Interviewer: How does a nanobody grip a helix that mixes acidic side chains with greasy ones and has loops of exposed backbone nearby? That is the problem posed by our target, an RNA polymerase sigma-70 region 2 domain-containing protein from an unclassified Streptomyces.

The target sequence is: MSSLTPDHAEARAQLELVFSKTYDLVLLTLTRLTAGDHAKAADLAEKVFVAAGHEYAHRTPGQWATWLRKTAGRVYDEDFLESCGVQP

The starting nanobody is: DVQLVESGGGSVQAGGSLRLSCAASGKSISTYIMGWFRQAPGKEREGVAAGSDYYDFTYYADSVKGRFTVSLDNAENTVYLQMNSLKPEDTALYYCAARAIGLPYRYPPLEDFYWGQGTQVTVSS

Folding the sequences together gives this model.
């Protein structure tokens, strides 16, 4: 695990770098999960990166990619469950 | 393929409790979102509760929150629905359902679920 200075400014800078390098991966993942519904995929991608903004752990780019892919799956599955009439 | 067998349905008076069980075989429930759906005569099948150990969440319909609890027992490969404070409007055929995590969307979306045969719950006033 790559670890830098633990303050919030450092964590924010790492997140912004991860976003610029992983946004297309997250969007591609969600586009596949939504069967090409690009508007839905973009909405869900926003939710993924909102969740990432609450995640302060320092991660390597590969660890972030893994976390983001799992989180995209969770965000998609939660959205599907809400369409079935259930709420958290 | 996962196979689901529900049990625990029956007739109770309003205010009573029932516990439904869904025994899964073929696959571990830890790789699925497990859910409970119900269907009353003349109505559409509706979601009641869902849970996932993989994602560590539980979800409920607003009409059952505070009264129903879904739980997953990985050791027994079984999902439960504890139903308390039952009302006549809870009368329905209850189905256990399983949807694999990590699968891409397939049309139509409800065909991604494996379904049990259902267990009847009847609540009299």
């Amino acid at each position: 695990m790559s670890s830098l200075t633990p303050d919030h400014a450092e964590a924010r800078a790492q997140l912004e770098l991860v976003f610029s390098k992983t946004y297309d991966l997250v969007l591609l993942t969600l586009t596949r999960l939504t069967a090409g519904d690009h508007a839905k995929a973009a909405d869900l991608a926003e939710k993924v990166f909102v969740a990432a903004g609450h995640e302060y752990a320092h991660r390597t780019p590969g660890q972030w990619a893994t976390w983001l892919r799992k989180t995209a799956g969770r965000v998609y599955d939660e959205d599907f469950l809400e369409s079935c009439g259930v709420q958290p | 393929d996962v196979q689901l067998v529900e049990s625990g349905g029956g007739s109770v008076q309003a205010g009573g409790s029932l516990r439904l069980s869904c025994a899964a075989s073929g696959k571990s429930i830890s790789t699925y979102i497990m859910g409970w759906f119900r269907q009353a005569p003349g109505k559409e099948r509706e979601g009641v509760a869902a849970g996932s150990d993989y994602y560590d969440f539980t979800y409920y319909a607003d009409s059952v929150k505070g009264r129903f609890t879904v739980s997953l027992d990985n050791a027994e490969n079984t999902v439960y629905l504890q139903m308390n404070s039952l009302k006549p409007e809870d009368t329905a055929l209850y189905y256990c359902a399983a949807r694999a995590i990590g699968l891409p969307y397939r049309y139509p979306p409800l065909e991604d679920f494996y379904w049990g045969q259902g267990t009847q719950v009847t609540v009299s006033s």

Designer: Nothing here is measured in a lab: structures and outcomes alike are computed. Numbering runs sequentially along each chain. Swapped residues are always the nanobody's, and each mutant is compared with the parent sequence, the best design so far.

Interviewer: In CDR3, Tyr105 rests against target Ala35 and Tyr76 and makes a backbone hydrogen bond with target Leu33. If Tyr105Phe were made, would binding suffer?

Designer: No, it is predicted to hold steady. Phe keeps the backbone bond but loses the side-chain contacts, which suggests they contribute little.

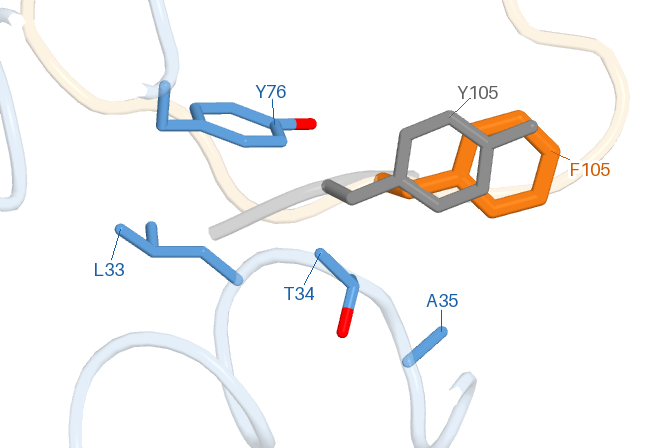
Tyr105Phe near target Leu33, Ala35 and Tyr76, with the old side chain gray, the new one orange and target residues blue. The close-ups each come from a single predicted structure, whose polar contacts are dashed; the text counts only contacts that most of the models share.

Interviewer: Tyr55, in CDR2, lies along target Gly73, Arg74 and Asp77, hydrogen-bonding to Asp77 and the Gly73 backbone. CDR3's Arg99 forms a salt bridge with Asp77 and touches target Phe80. Does Tyr55Glu+Arg99His impair binding?

Designer: Yes, predicted binding is severely impaired, and no reliable complex emerges. Adding an acid beside Asp77 while removing its positive partner is plausibly costly, though either swap could be responsible.

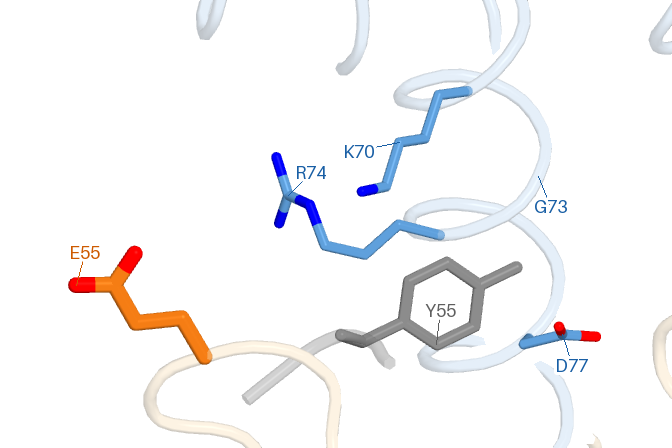
Tyr55Glu, laid onto the parent's pose, near target Gly73, Arg74 and Asp77.

Interviewer: Take that tyrosine alone, with its bonds to target Gly73 and Asp77. Does Tyr55Phe enhance binding?

Designer: No, it sharply reduces predicted binding, again leaving no trustworthy pose. Only the hydroxyl is missing, so its hydrogen bonding appears to anchor the interface.

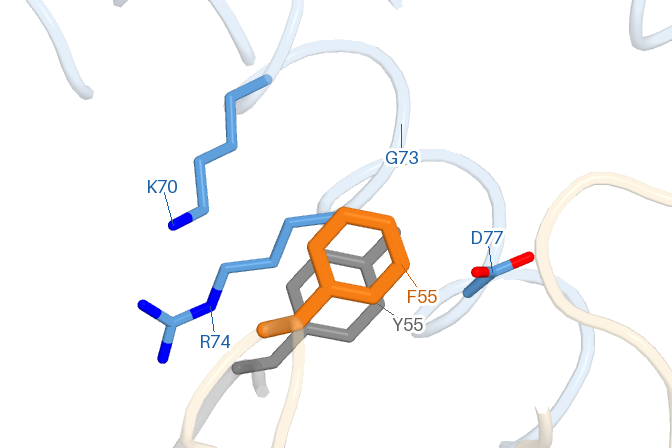
Tyr55Phe near target Gly73, Arg74 and Asp77.

Interviewer: Back to Tyr105, beside target Leu33, Ala35 and Tyr76, along with Tyr107, which has no lasting target contact. Briefly: Tyr105Gly+Tyr107Asn and binding?

Designer: The pair improves predicted binding and becomes the parent sequence. Gly105 keeps the Leu33 bond, and its backbone now also bonds to Tyr76. Asn107 stays clear of the target. Shedding bulk may let the loop settle closer, but neither swap can take sole credit.

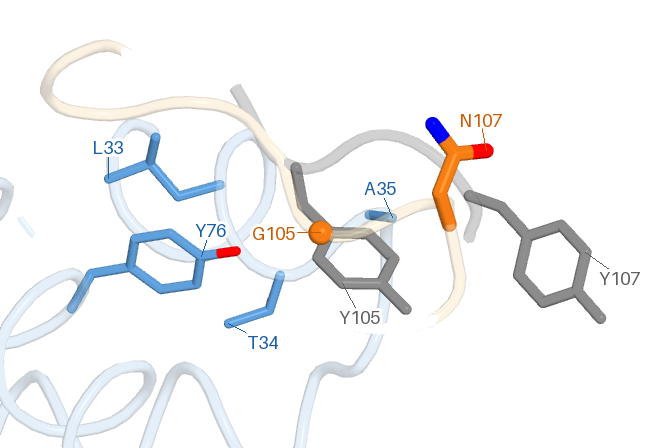
Tyr105Gly+Tyr107Asn with target Leu33, Ala35 and Tyr76.

Interviewer: Gly102, also in CDR3, hydrogen-bonds to target Asp77 through its backbone. What verdict would you give Gly102Asn?

Designer: Favourable; predicted binding goes up, and Asn102 joins the parent sequence. The backbone bond stays, while the new side chain nestles against target Gly73 and bonds to its backbone and to Asp77. A short amide seems well matched to these polar groups. Nanobody Arg106 also gains a bond to the target's Ala35 backbone.

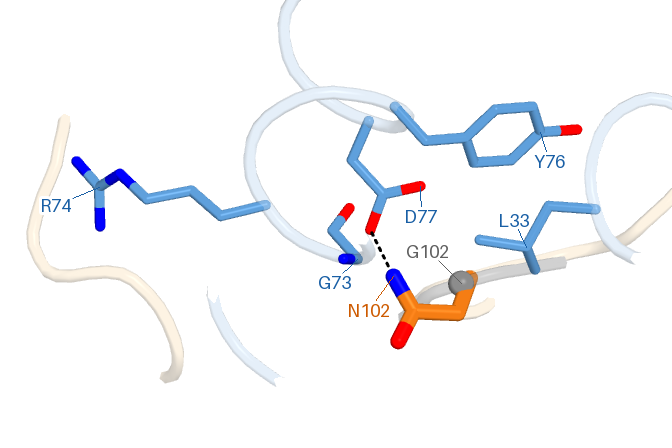
Gly102Asn with target Gly73, Tyr76 and Asp77.

Interviewer: So Asn102 links target Gly73 and Asp77, while CDR3's Phe113 covers target Phe80 and Cys84. If Asn102Ile+Phe113Tyr were made, would binding suffer?

Designer: Yes, heavily, by prediction. Ile102 loses those bonds and only grazes target Leu33, while Tyr113 keeps Phe80 but loses Cys84. Nanobody residues 103 to 105 also give up contacts with target Tyr76 and Leu33. Losing the amide may unseat the loop, though Tyr113 could share the blame.

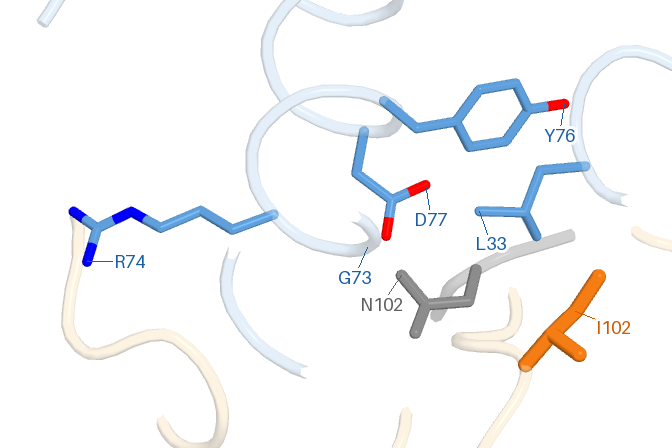
Asn102Ile with target Leu33, Gly73 and Asp77.

Interviewer: Arg106, in CDR3, bonds to the backbone of target Ala35 and Gly36 and leans on target Asp37. Does Arg106Ser impair binding?

Designer: No; predicted binding is left intact. Serine merely brushes target Thr34, so the arginine's contacts look dispensable.

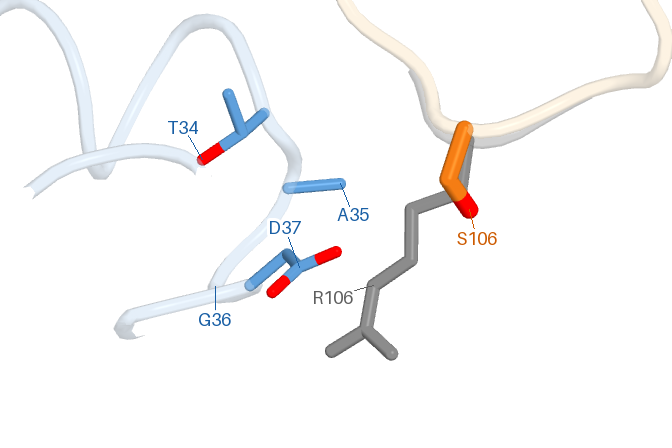
Arg106Ser beside target Thr34 to Asp37.

Interviewer: CDR2's Tyr59 bonds to target Glu78 and lies against it, Leu81 and the Val86 to Pro88 tail. Gly105 has its backbone bonds to target Leu33 and Tyr76. Does Tyr59His+Gly105Ala enhance binding?

Designer: No, predicted binding is essentially unaltered. His59 keeps the packing without the Glu78 bond. Ala105 keeps its bonds and touches target Thr34, while nanobody Arg106 loses its bond to Ala35. A ring at 59 and a small residue at 105 may suffice, unless the effects cancel.

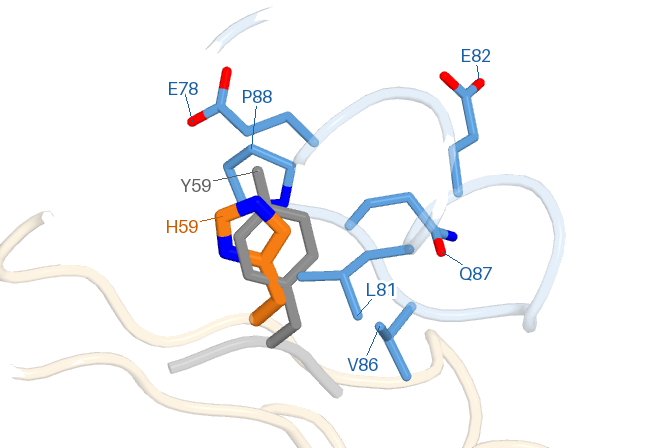
Tyr59His with target Glu78, Leu81 and Val86 to Pro88.

Interviewer: The parent sequence still has Arg106 reaching target Ala35, Gly36 and Asp37. Briefly: Arg106Gln and binding?

Designer: No real effect is predicted. Glutamine bonds to the backbone of target Thr34 and Ala35 instead, so the positive charge seems unnecessary.

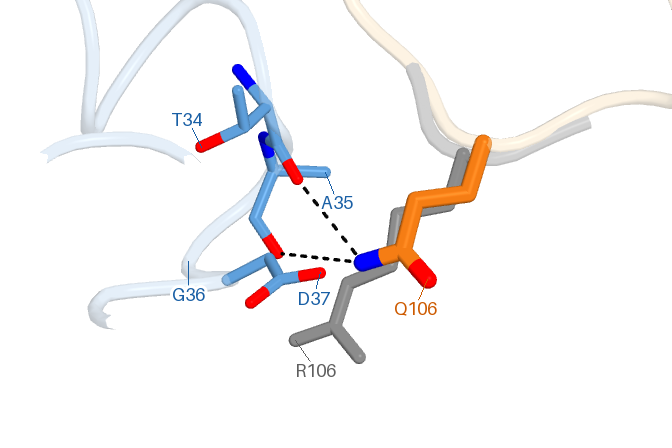
Arg106Gln beside target Thr34 to Asp37.

Interviewer: And what verdict would you give Arg106Pro, against that same target loop?

Designer: Neutral; predicted binding is flat. Proline only skims Ala35, and the backbone bond between framework Gly47 and target Cys84 disappears. Even a rigid residue that cannot donate hydrogen bonds appears acceptable here.

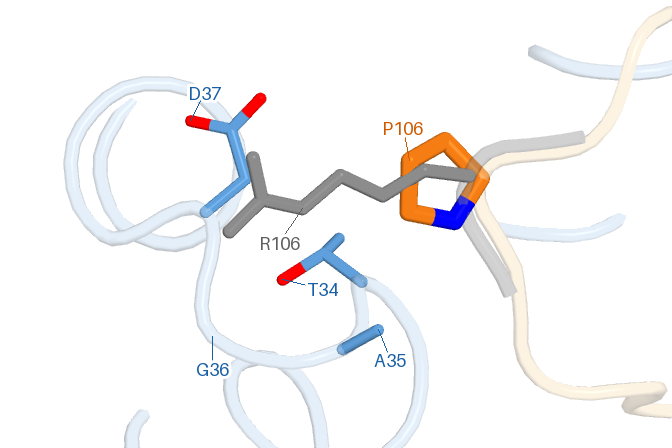
Arg106Pro beside target Thr34 to Asp37.

Interviewer: Asn102 holds target Gly73 and Asp77, and nearby Pro104 sits against target Leu33. If Asn102Lys+Pro104Gly were made, would binding suffer?

Designer: Yes, binding is predicted to suffer. Lys102 makes only glancing contact with target Leu33, Gly73 and Asp77, and Gly104 with Thr29 and Arg32. Bonds from nanobody Tyr55 to Arg74, Leu103 to Tyr76 and Gly105 to Leu33 vanish. Lysine may be too long despite its complementary charge, or glycine may loosen the loop.

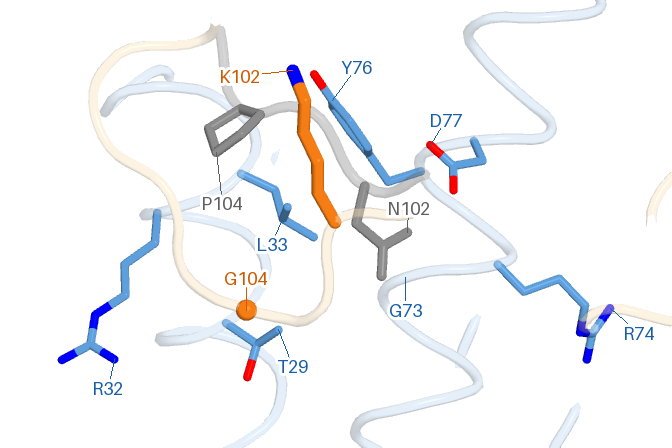
Asn102Lys+Pro104Gly with target Arg32, Leu33, Gly73 and Asp77.

Interviewer: Consider an aromatic in place of Arg106, which contacts target Ala35 to Asp37. Does Arg106Tyr impair binding?

Designer: No; the prediction stays about level. Tyrosine instead meets target Lys40 and Tyr76 and bonds to Asp79, while nanobody Pro109 gains contact with target Cys84. Such different side chains faring alike suggests that 106 is a permissive edge position.

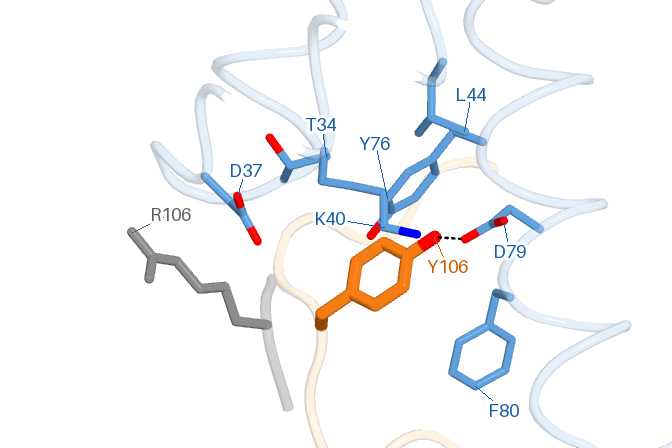
Arg106Tyr with target Lys40, Tyr76 and Asp79.

Interviewer: Asp112, late in CDR3, hardly reaches target Phe80. Does Asp112Gln enhance binding?

Designer: Yes, it enhances predicted binding, and Gln112 enters the parent sequence. It now rests against Phe80. A longer, neutral side chain probably suits that ring better, and dropping a negative charge near an acidic helix may help.

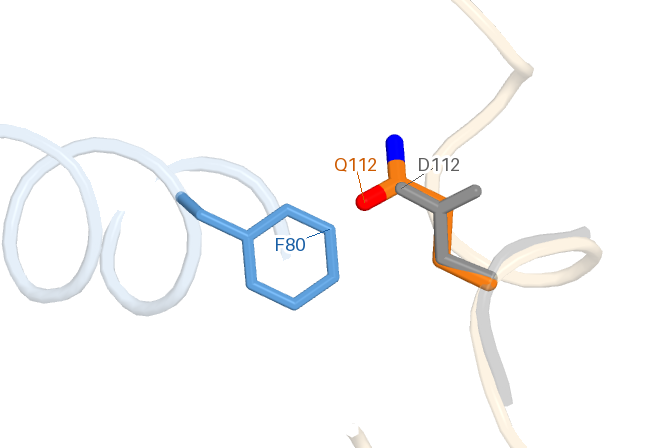
Asp112Gln beside target Phe80.

Interviewer: Ile101, in CDR3, has only slight contact with target Asp77. Briefly: Ile101Lys and binding?

Designer: It greatly impairs predicted binding. Lysine forms no salt bridge and still only grazes Asp77. Nanobody Arg106 loses its hold on target Ala35 to Asp37, while Tyr54 gains contact with target Lys70 and Gly105 a bond to target Tyr76. These shifts don't explain so large a drop; perhaps the loop needs a hydrophobic residue here for its own shape.

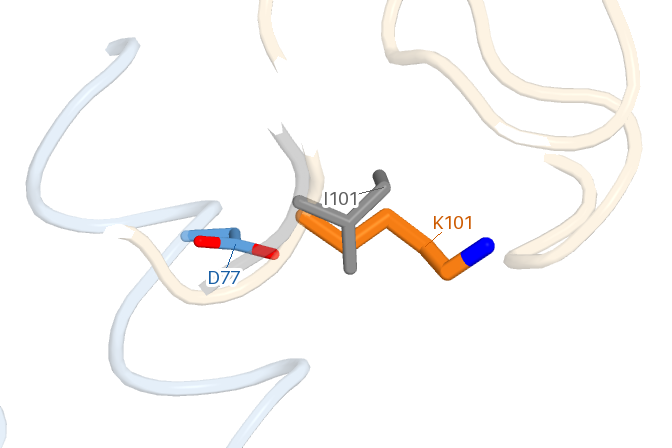
Ile101Lys beside target Asp77.

Interviewer: Ala50, in CDR2, touches target Leu81, and Phe113 covers target Phe80 and Cys84. What verdict would you give Ala50Val+Phe113Val?

Designer: Unfavourable; predicted binding goes far down. Val50 keeps Leu81 and adds target Val86, but Val113 scarcely reaches Phe80. Nanobody Gln112 loses Phe80, and Arg106 loses target Gly36 and Asp37. Removing the ring probably uncovers the hydrophobic patch, although crowding at 50 could contribute.

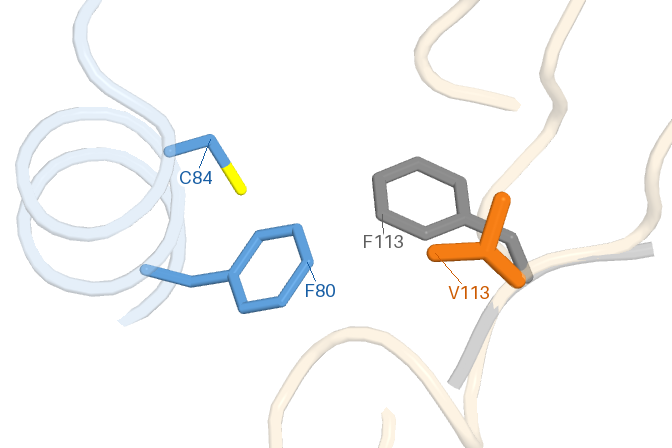
Phe113Val with target Phe80 and Cys84.

Interviewer: Return to Ile101, on the fringe of target Asp77. If Ile101Leu were made, would binding suffer?

Designer: No, it is expected to hold steady. Leucine stays just as peripheral, and nanobody Tyr54 picks up target Lys70. That fits the idea that hydrophobic character matters more here than target contact.

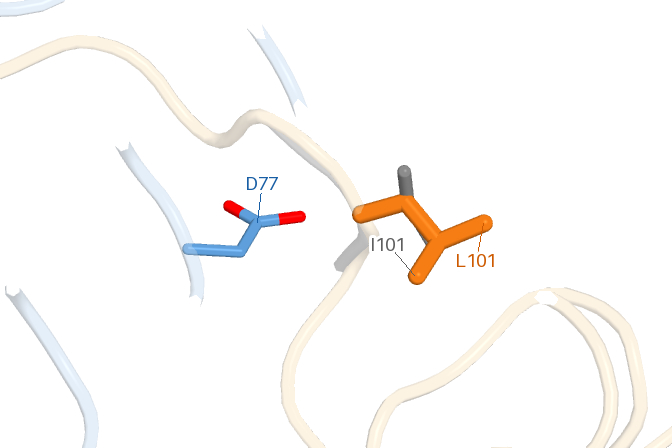
Ile101Leu beside target Asp77.

Interviewer: With Asn102 bonded to target Gly73 and Asp77, and Phe113 on Phe80 and Cys84, does Asn102Gln+Phe113Leu impair binding?

Designer: Yes, predicted binding is badly impaired. Gln102 lies against target Tyr76 and Asp77 but keeps only the backbone bond, and Leu113 retains only Phe80. Nanobody residues 103 to 105 lose contacts with Tyr76 and Leu33, though Tyr54 gains target Lys70. The longer amide may overshoot, but the missing ring is an equally possible cause.

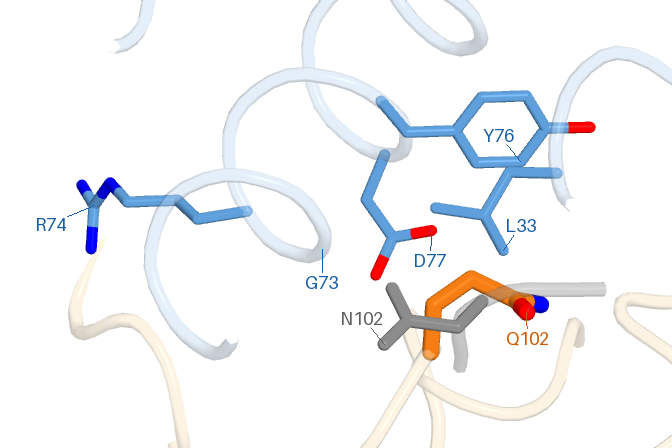
Asn102Gln with target Gly73, Tyr76 and Asp77.

Interviewer: Ile101 skirts target Asp77, and Asn102 bridges it to Gly73. Does Ile101His+Asn102His enhance binding?

Designer: No, it reduces predicted binding. His101 remains marginal. His102 keeps the Gly73 contact and the backbone bond to Asp77, but makes no side-chain hydrogen bonds. That loss, or a more polar residue at 101, could account for it.

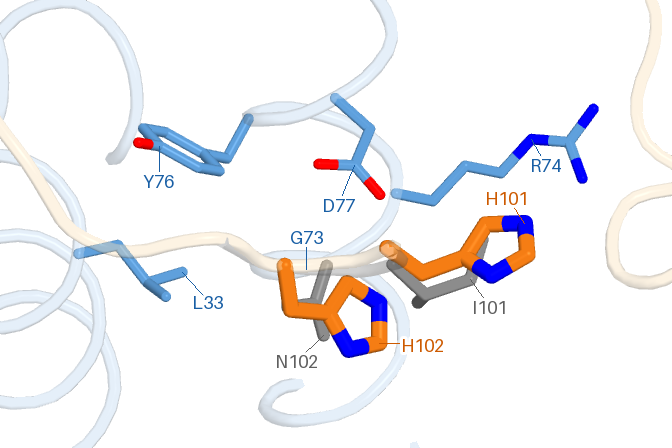
Ile101His+Asn102His with target Gly73 and Asp77.

Interviewer: Which design comes out best overall?

Designer: The one carrying Gly102Asn+Tyr105Gly+Tyr107Asn+Asp112Gln. It has a confidently modelled interface and is predicted to bind far better than the starting nanobody.

Its sequence is: DVQLVESGGGSVQAGGSLRLSCAASGKSISTYIMGWFRQAPGKEREGVAAGSDYYDFTYYADSVKGRFTVSLDNAENTVYLQMNSLKPEDTALYYCAARAINLPGRNPPLEQFYWGQGTQVTVSS

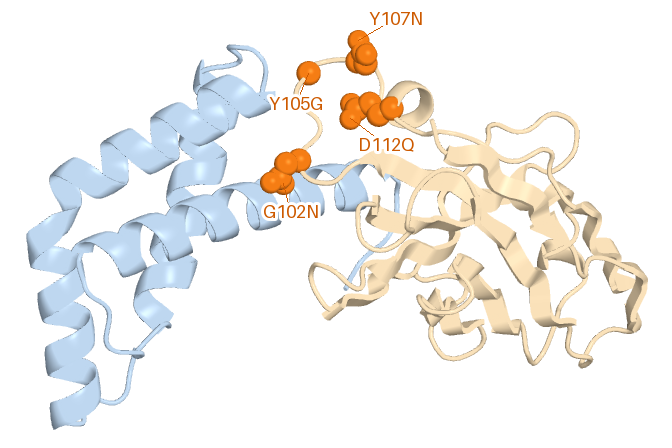
The final complex, with the target pale blue, the nanobody pale orange and side chains that differ from the start as orange spheres.

Interviewer: What does this target want from a binder?

Designer: The predictions favour precise hydrogen bonding around target Gly73 and Asp77, from the nanobody's Tyr55 hydroxyl and the short amide of Asn102, with Arg99 supplying a salt bridge. Over target Phe80 and Cys84 they favour Phe113, flanked by neutral Gln112. Nanobody Ile33, Ala50, Phe57 and a ring at 59 surround target Leu81, though none is changed alone.

Elsewhere in CDR3, they favour Ile or Leu at 101 and, alongside Asn107, a small residue at 105 whose backbone can meet target Leu33 and Tyr76. Position 106 tolerates wide variety. Avoid removing the Tyr55 hydroxyl or putting lysine at 101. Be wary of replacing Asn102 or Phe113 too: every such mutant is predicted to bind worse, although each carries a second swap.